The target is YdaS, the antitoxin of a Burkholderiaceae YdaST toxin-antitoxin system.

Target sequence: MDMLNHTPNPNVAEALDLLGGDSAVARLLNVRPWAISKWRKSIPPGRVLWLAEQTGWRKTPHQLCPEIYPNERDGMPLSLQLAQVPA

Starting nanobody, numbered sequentially along the chain: QVQLVESGGGMVQPGGSLRLSCAASGFTFSSGGMSWVRRAPGKGPEWVSDIYGILSITYYADSVKGRFTISRDNAKNTLYLQMNSLKPEDTALYYCVKQSHYDGEPFYSWGQGTQVTVSS

A model of the two together, with the target as the first chain:
């Protein structure tokens, strides 16, 4: 049986590494590092926006969890979309 | 309840400097996204600068790059905007803005603003 299984999302791993790795993120959330290591396989939906924000939106909600944020700009602040302020 | 109180505005000559402060309360300050937004007379709001996350990753509008610096002091729950080389076009009411996320939607809380006037 050949089926598409859960594929690790490299953007989550890159976001965690940008922040200094599992131990550094665990300290920010006051949890054990192994709780963060599980994000590398499946990030909790409630943590996606938090993680994106910590990266300064270098990793977007879409990149971190396209199942929940299916469009490229979903969840992003309007300021970073470079839209001009209406006159 | 989010509360944002700006201060540090005033009158200054072109080429001068000011540092704006924003005292914040009612949320976890140290890792949240925050912004400065300004509104010039007769114009709509213009985004100036953002700061995000524990790494304090910053972004600037092209019109202020190299002249303005956003920063924050987590021990004092205070956001700053250091404004150097001020120009008459920087004259505006400057707002501190907290970015929040509810159910995947952005939500913004605004302070009352502090006036900056740059004129000779």
């Amino acid at each position: 049986m050949d089926m598409l299984n859960h594929t690790p999302n490299p953007n989550v791993a890159e976001a965690l590494d940008l922040l200094g790795g599992d131990s550094a993120v665990a300290r920010l959330l006051n949890v054990r590092p192994w709780a963060i290591s599980k994000w590398r396989k499946s990030i909790p939906p409630g943590r996606v926006l938090w993680l994106a924000e910590q990266t300064g939106w270098r990793k977007t909600p879409h990149q971190l969890c396209p199942e929940i944020y299916p469009n490229e700009r979903d969840g992003m602040p309007l300021s970073l979309q470079l839209a001009q302020v209406p006159a | 309840q989010v509360q944002l109180v700006e201060s540090g505005g005033g009158m200054v000559q072109p080429g001068g400097s000011l540092r704006l402060s924003c005292a914040a309360s009612g949320f976890t300050f140290s890792s949240g996204g925050m912004s400065w937004v300004r509104r010039a007379p007769g114009k709509g709001p213009e985004w100036v600068s953002d700061i995000y996350g524990i790494l304090s990753i910053t972004y600037y509008a092209d019109s202020v790059k190299g002249r303005f610096t956003i920063s924050r002091d987590n021990a004092k729950n205070t956001l700053y905007l250091q404004m150097n080389s001020l120009k008459p076009e920087d004259t505006a009411l400057y707002y501190c803005v907290k970015q929040s996320h509810y159910d995947g939607e952005p939500f913004y809380s605004w302070g009352q603003g502090t006036q900056v006037t740059v004129s000779s």

Every structure and binding outcome here is computed rather than measured.

## Y52S in CDR2

Does Y52S weaken or strengthen binding? It is predicted to weaken it. The binder's Y52 rests against the target's G56, W57 and L80, and with serine there the model cannot place the nanobody reliably. Serine keeps a hydroxyl but probably covers too little of this surface. The starting design remains the incumbent, our best so far.

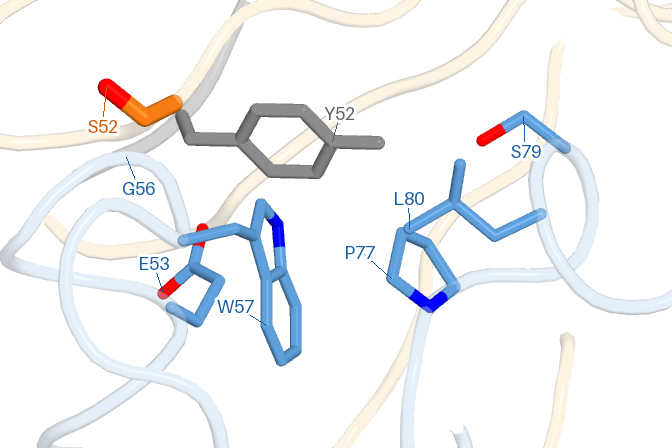
Y52S, with the old side chain in gray, the new one in orange, and target residues including G56, W57 and L80 in blue. These views use one predicted model apiece and draw its polar contacts as dashes; the text counts only contacts that most of the models share.

## S31T in CDR1

Does S31T do anything to binding at all? Yes, it strengthens predicted binding. Serine and threonine both make a backbone hydrogen bond with the target's Q54, so that contact doesn't explain the gain, though the extra methyl may improve the local fit. This mutant becomes the incumbent.

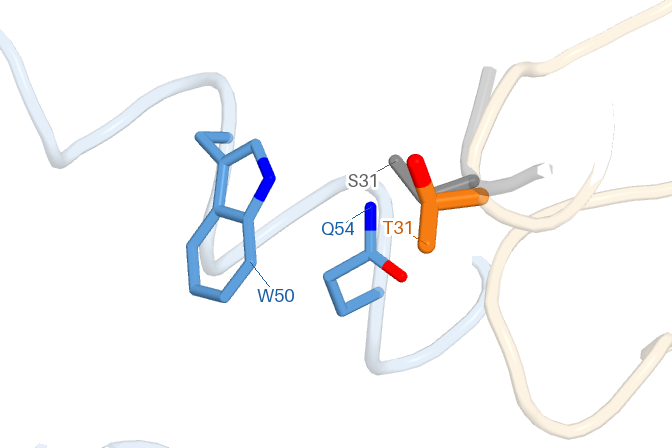
S31T beside the target's W50 and Q54.

## D50S in CDR2

Would you expect D50S to destabilise the complex? Yes, the model suggests it does. The binder's D50 hydrogen-bonds to the target's S79, while serine, probably too short to reach, finds no lasting partner. The binder's I57 also loses touch with the target's T55.

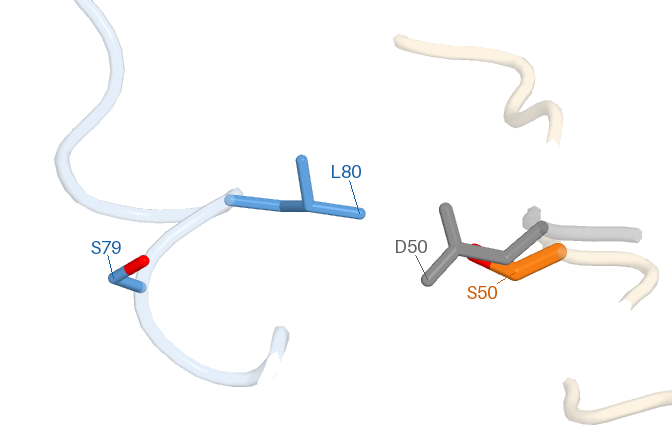
D50S near the target's S79 and L80.

## Y59L in CDR2

Is binding diminished in the Y59L mutant? Yes, predicted binding falls sharply. The tyrosine lies against the target's G56 and L80 and hydrogen-bonds to the G56 backbone. Leucine leaves the binding arrangement uncertain, perhaps because it offers neither the flat ring nor the hydroxyl.

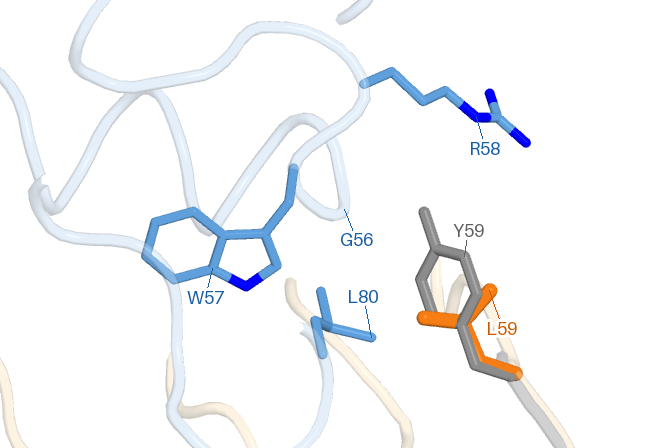
Y59L overlaid on the incumbent's pose, with the target's G56 and L80.

## G33K in CDR1

Does G33K affect how the nanobody binds? It seems to: modelled binding is much weaker. The binder's G33 makes a backbone hydrogen bond with the target's E53, and the mutant has no dependable placement. A positive charge near glutamate sounds attractive, but such a close approach may leave no room for lysine.

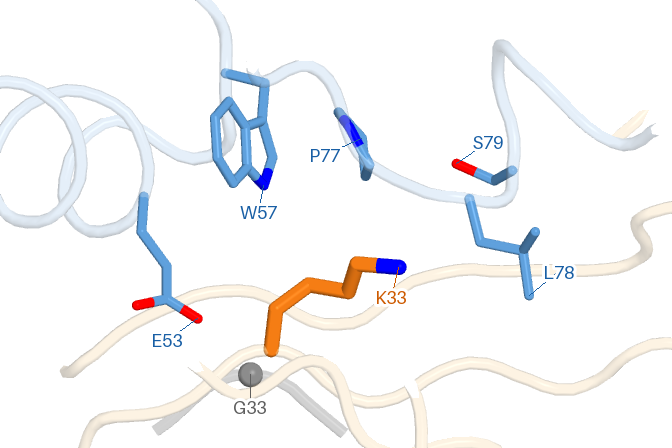
G33K among the target's E53, W57 and P77.

## Y52R in CDR2

Does Y52R strengthen binding or weaken it? It weakens it greatly in the prediction. In the incumbent, Y52 hydrogen-bonds to the target's S79 as well as touching its G56, W57 and L80. Arginine yields no convincing complex, suggesting that a long, charged chain is a poor substitute for the ring.

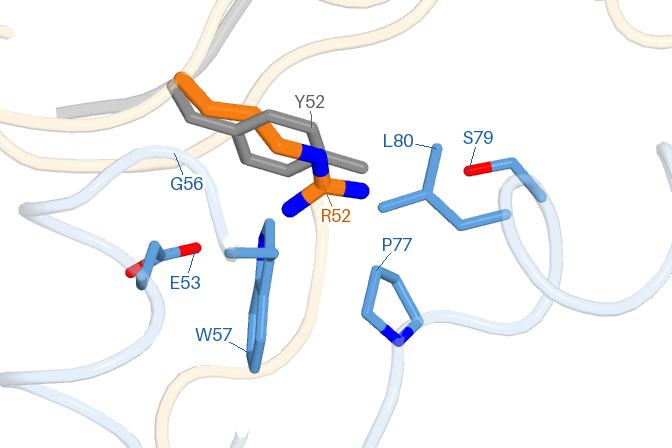
Y52R overlaid on the incumbent's pose, with the target's W57, S79 and L80.

## G33Y in CDR1

Does G33Y make any difference to binding? Yes, a large loss is predicted. Glycine's backbone bond to the target's E53 gives way to a complex the model cannot settle. Since tyrosine and lysine differ so much in chemistry, bulk is the likely shared problem.

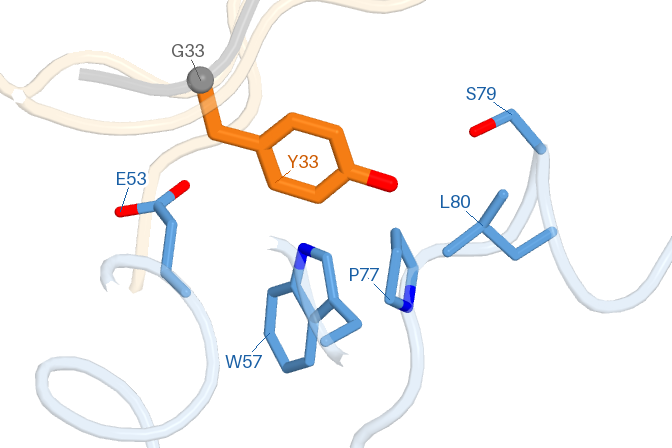
G33Y overlaid on the incumbent's pose, with the target's E53, W57 and P77.

## S35R in CDR1

Should we expect S35R to destabilise the complex? Yes, it is predicted to be less stable. The binder's S35 has no consistent partner, and arginine only grazes the target's P77 and S79. The binder's H101 gains a hydrogen bond to the target's E53, but its Y108 loses one to the target's L78 backbone. Arginine may disturb its neighbours while adding little itself.

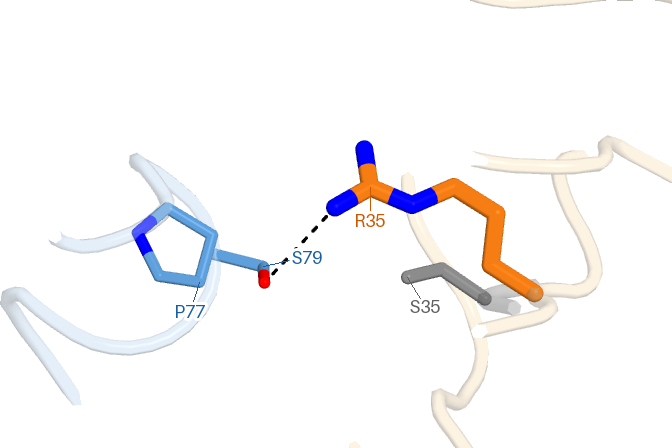
S35R beside the target's P77 and S79.

## Y52I in CDR2

Is binding reduced with Y52I? Yes, computed binding drops steeply. Tyrosine's packing against the target's G56, W57 and L80 and its bond to S79 are replaced by no clear arrangement. Hydrophobicity alone seems insufficient, as branched isoleucine has a different shape and no hydroxyl.

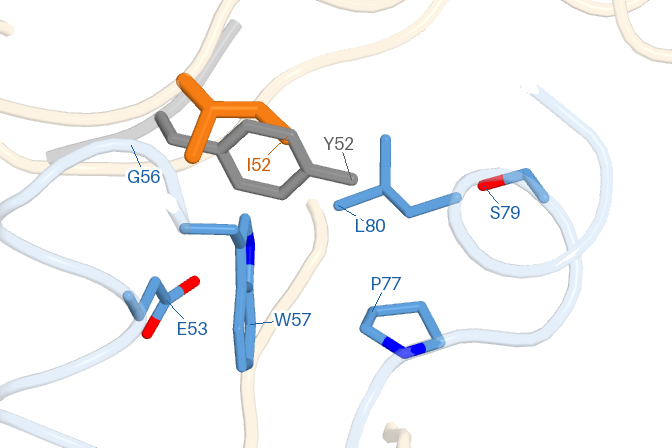
Y52I with the target's G56, W57, S79 and L80.

## L55F in CDR2

Can you tell whether L55F affects binding? It appears to: predicted binding is far weaker. The leucine nestles against L19 in a target helix, whereas the mutant cannot be positioned with confidence. Both side chains are hydrophobic, so the larger, rigid ring may simply fit badly.

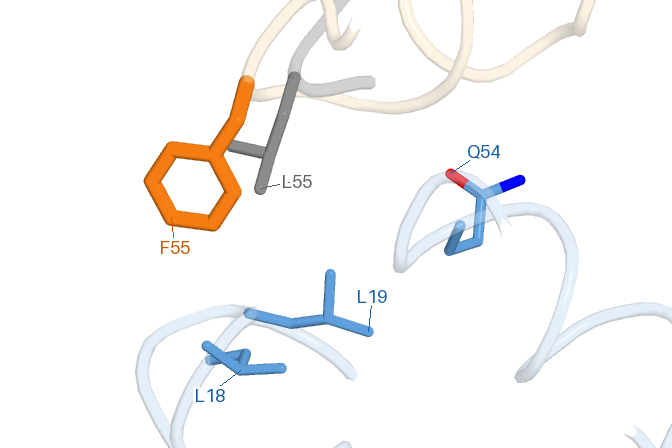
L55F near the target's L18, L19 and Q54.

## Y52N in CDR2

Does Y52N loosen or tighten binding? It loosens it greatly, according to the model, which finds no trustworthy placement. Asparagine could in principle bond to the target's S79, but it probably cannot replace the ring against G56, W57 and L80.

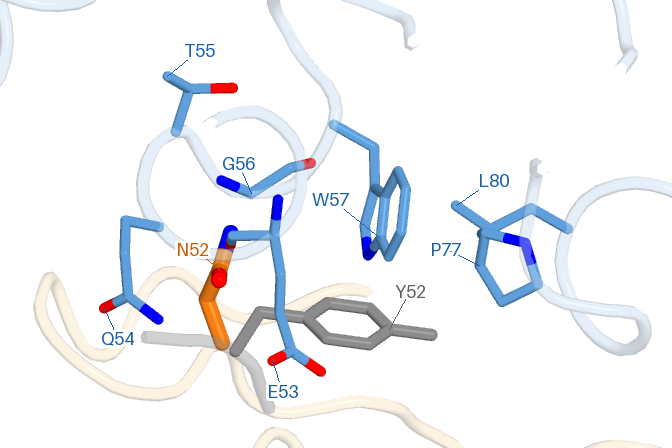
Y52N overlaid on the incumbent's pose, with the target's G56, W57 and L80.

## D50E in CDR2

Does D50E change binding at all? Yes, it weakens predicted binding. Glutamate keeps aspartate's charge and its hydrogen bond to the target's S79, but the binder's Y52 loses its own bond to that serine. The extra methylene may upset a geometry that lets both residues share one partner.

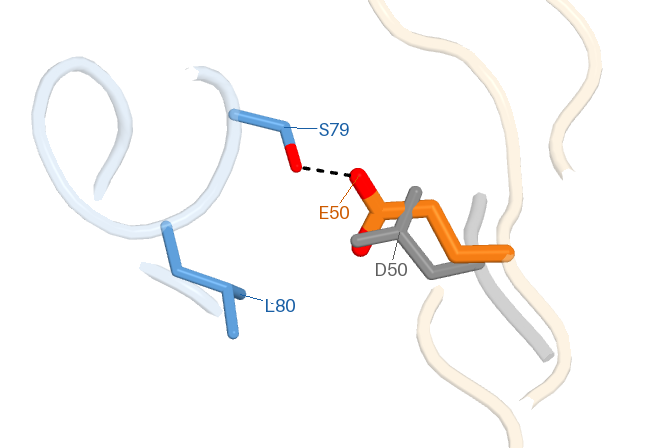
D50E beside the target's S79 and L80.

## G53T in CDR2

Would you expect G53T to make the complex less stable? Yes, it is predicted to be far less stable, with no well-defined binding mode. The glycine only brushes the target's E53 and Q54, so lost contacts explain little. Threonine may crowd the loop or resist a backbone shape that glycine allows.

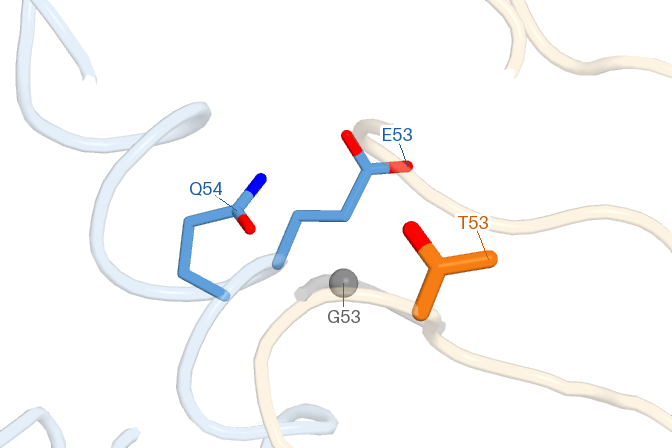
G53T overlaid on the incumbent's pose, with the target's E53 and Q54.

## I57V in CDR2

Is binding diminished in the I57V mutant? No, predicted binding is enhanced. Valine keeps isoleucine's contacts with the target's G56 and R58 but gives up T55, while the binder's L55 regains a contact with the target's L18 that the starting design had. Trimming one carbon may let the loop sit more comfortably. The incumbent now carries S31T and I57V.

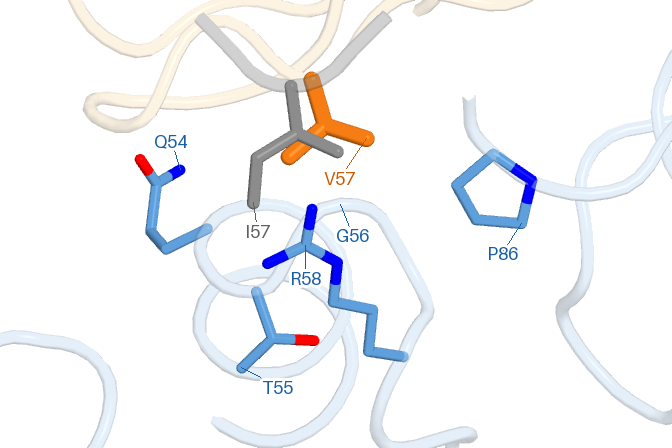
I57V with the target's T55, G56 and R58.

## L55F alongside V57

Does L55F affect binding in this new background? It seems to: modelled binding again weakens drastically. Leucine now touches both L18 and L19 on the target, and phenylalanine once more leaves the complex unresolved. Shortening the binder's residue 57 apparently does not help accommodate the ring.

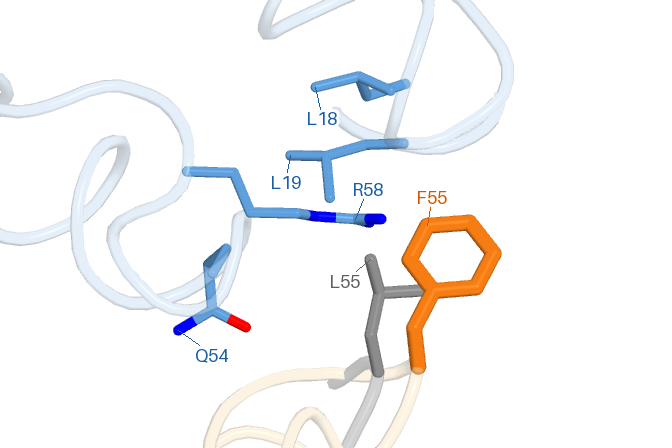
L55F with the target's L18, L19, Q54 and R58.

## Q99E in CDR3

Does Q99E weaken or strengthen binding? It weakens it in the model. Glutamine skims the target's E53, P77 and S79, while glutamate skims P77 and L78, and the binder's H101 loses contact with the target's W57. A new negative charge near the acidic E53 may be unwelcome.

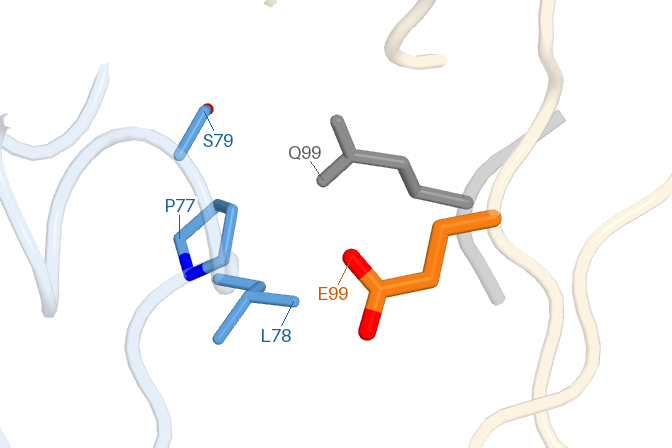
Q99E near the target's P77, L78 and S79.

## P106W in CDR3

Does P106W do anything to binding? Yes, it strengthens predicted binding. Proline has no regular contact here, whereas tryptophan lies against the target's W57, M76 and P77 and hydrogen-bonds to the backbone of its G75. An indole plausibly suits this patch, pairing a broad nonpolar face with a hydrogen-bond donor.

Elsewhere, the binder's framework residues V37 and P45 pick up packing against the target's V85, with P45 adding a backbone-to-backbone hydrogen bond, although the binder's H101 lets go of the target's W57. The swap joins S31T and I57V in the incumbent.

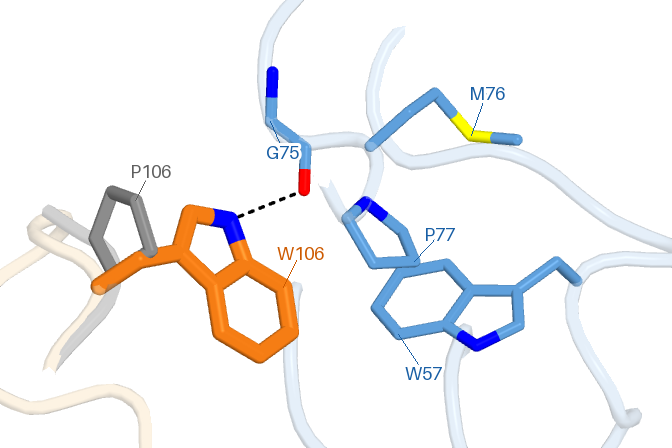
P106W with the target's W57, G75, M76 and P77.

## V57W in CDR2

Would you expect V57W to destabilise the complex? Yes, that is the prediction. Tryptophan keeps valine's contacts with the target's G56 and R58, adds L18 and T55, and hydrogen-bonds to the Q54 backbone. The binder's Y108 also bonds to the target's L78 backbone. Yet the binder's V37 and P45 lose their hold on the target's V85, suggesting that local bulk shifts the nanobody at a cost elsewhere. Valine stays.

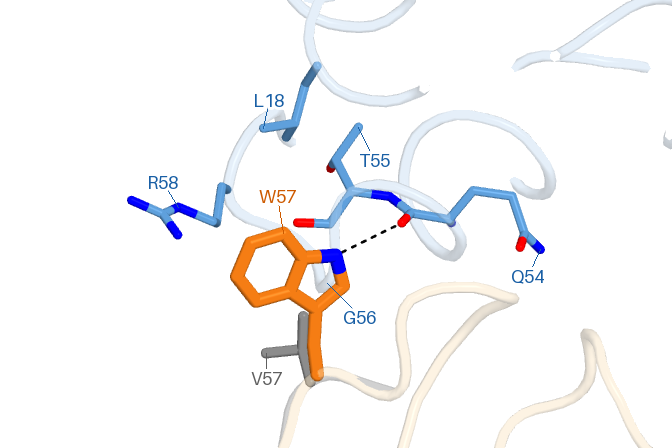
V57W among the target's L18, Q54, T55, G56 and R58.

## What the predictions favor

The best design of the series carries S31T, I57V and P106W. Its interface is confidently modelled, and its predicted binding is far better than the start's.

Final sequence: QVQLVESGGGMVQPGGSLRLSCAASGFTFSTGGMSWVRRAPGKGPEWVSDIYGILSVTYYADSVKGRFTISRDNAKNTLYLQMNSLKPEDTALYYCVKQSHYDGEWFYSWGQGTQVTVSS

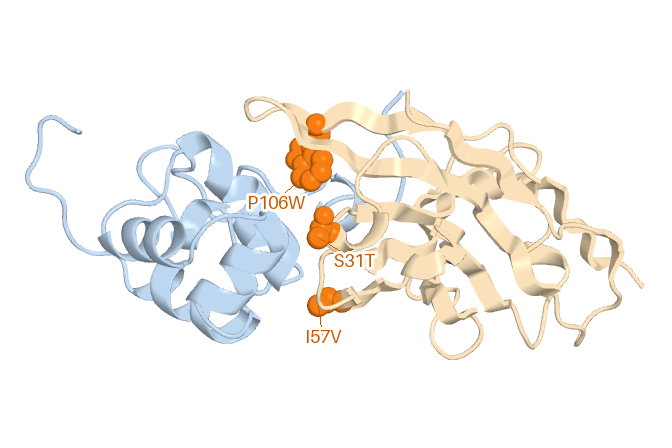
The final complex, with the target in pale blue, the binder in pale orange, and the S31T, I57V and P106W side chains as orange spheres.

The predictions favor a binder whose aromatic residues both pack and hydrogen-bond: Y52 at the target's W57, S79 and L80, Y59 at its G56 and L80, and W106 at its W57 and G75 to P77. Binder position 50 does best with aspartate, which shares the target's S79 with Y52 and Q99, and position 31 with threonine, which in the final model also packs against the target's Q54. The framework extends the interface, gathering V37, P45, W47 and W110 around the target's V85.

Elsewhere on the binder, the predictions favor restraint: glycine at 33 and 53, serine at 35, leucine at 55, valine at 57 and neutral glutamine at 99. They argue against replacing Y52 or Y59, putting an acid at 99, or enlarging the compact positions, even when a bigger side chain makes more contacts of its own.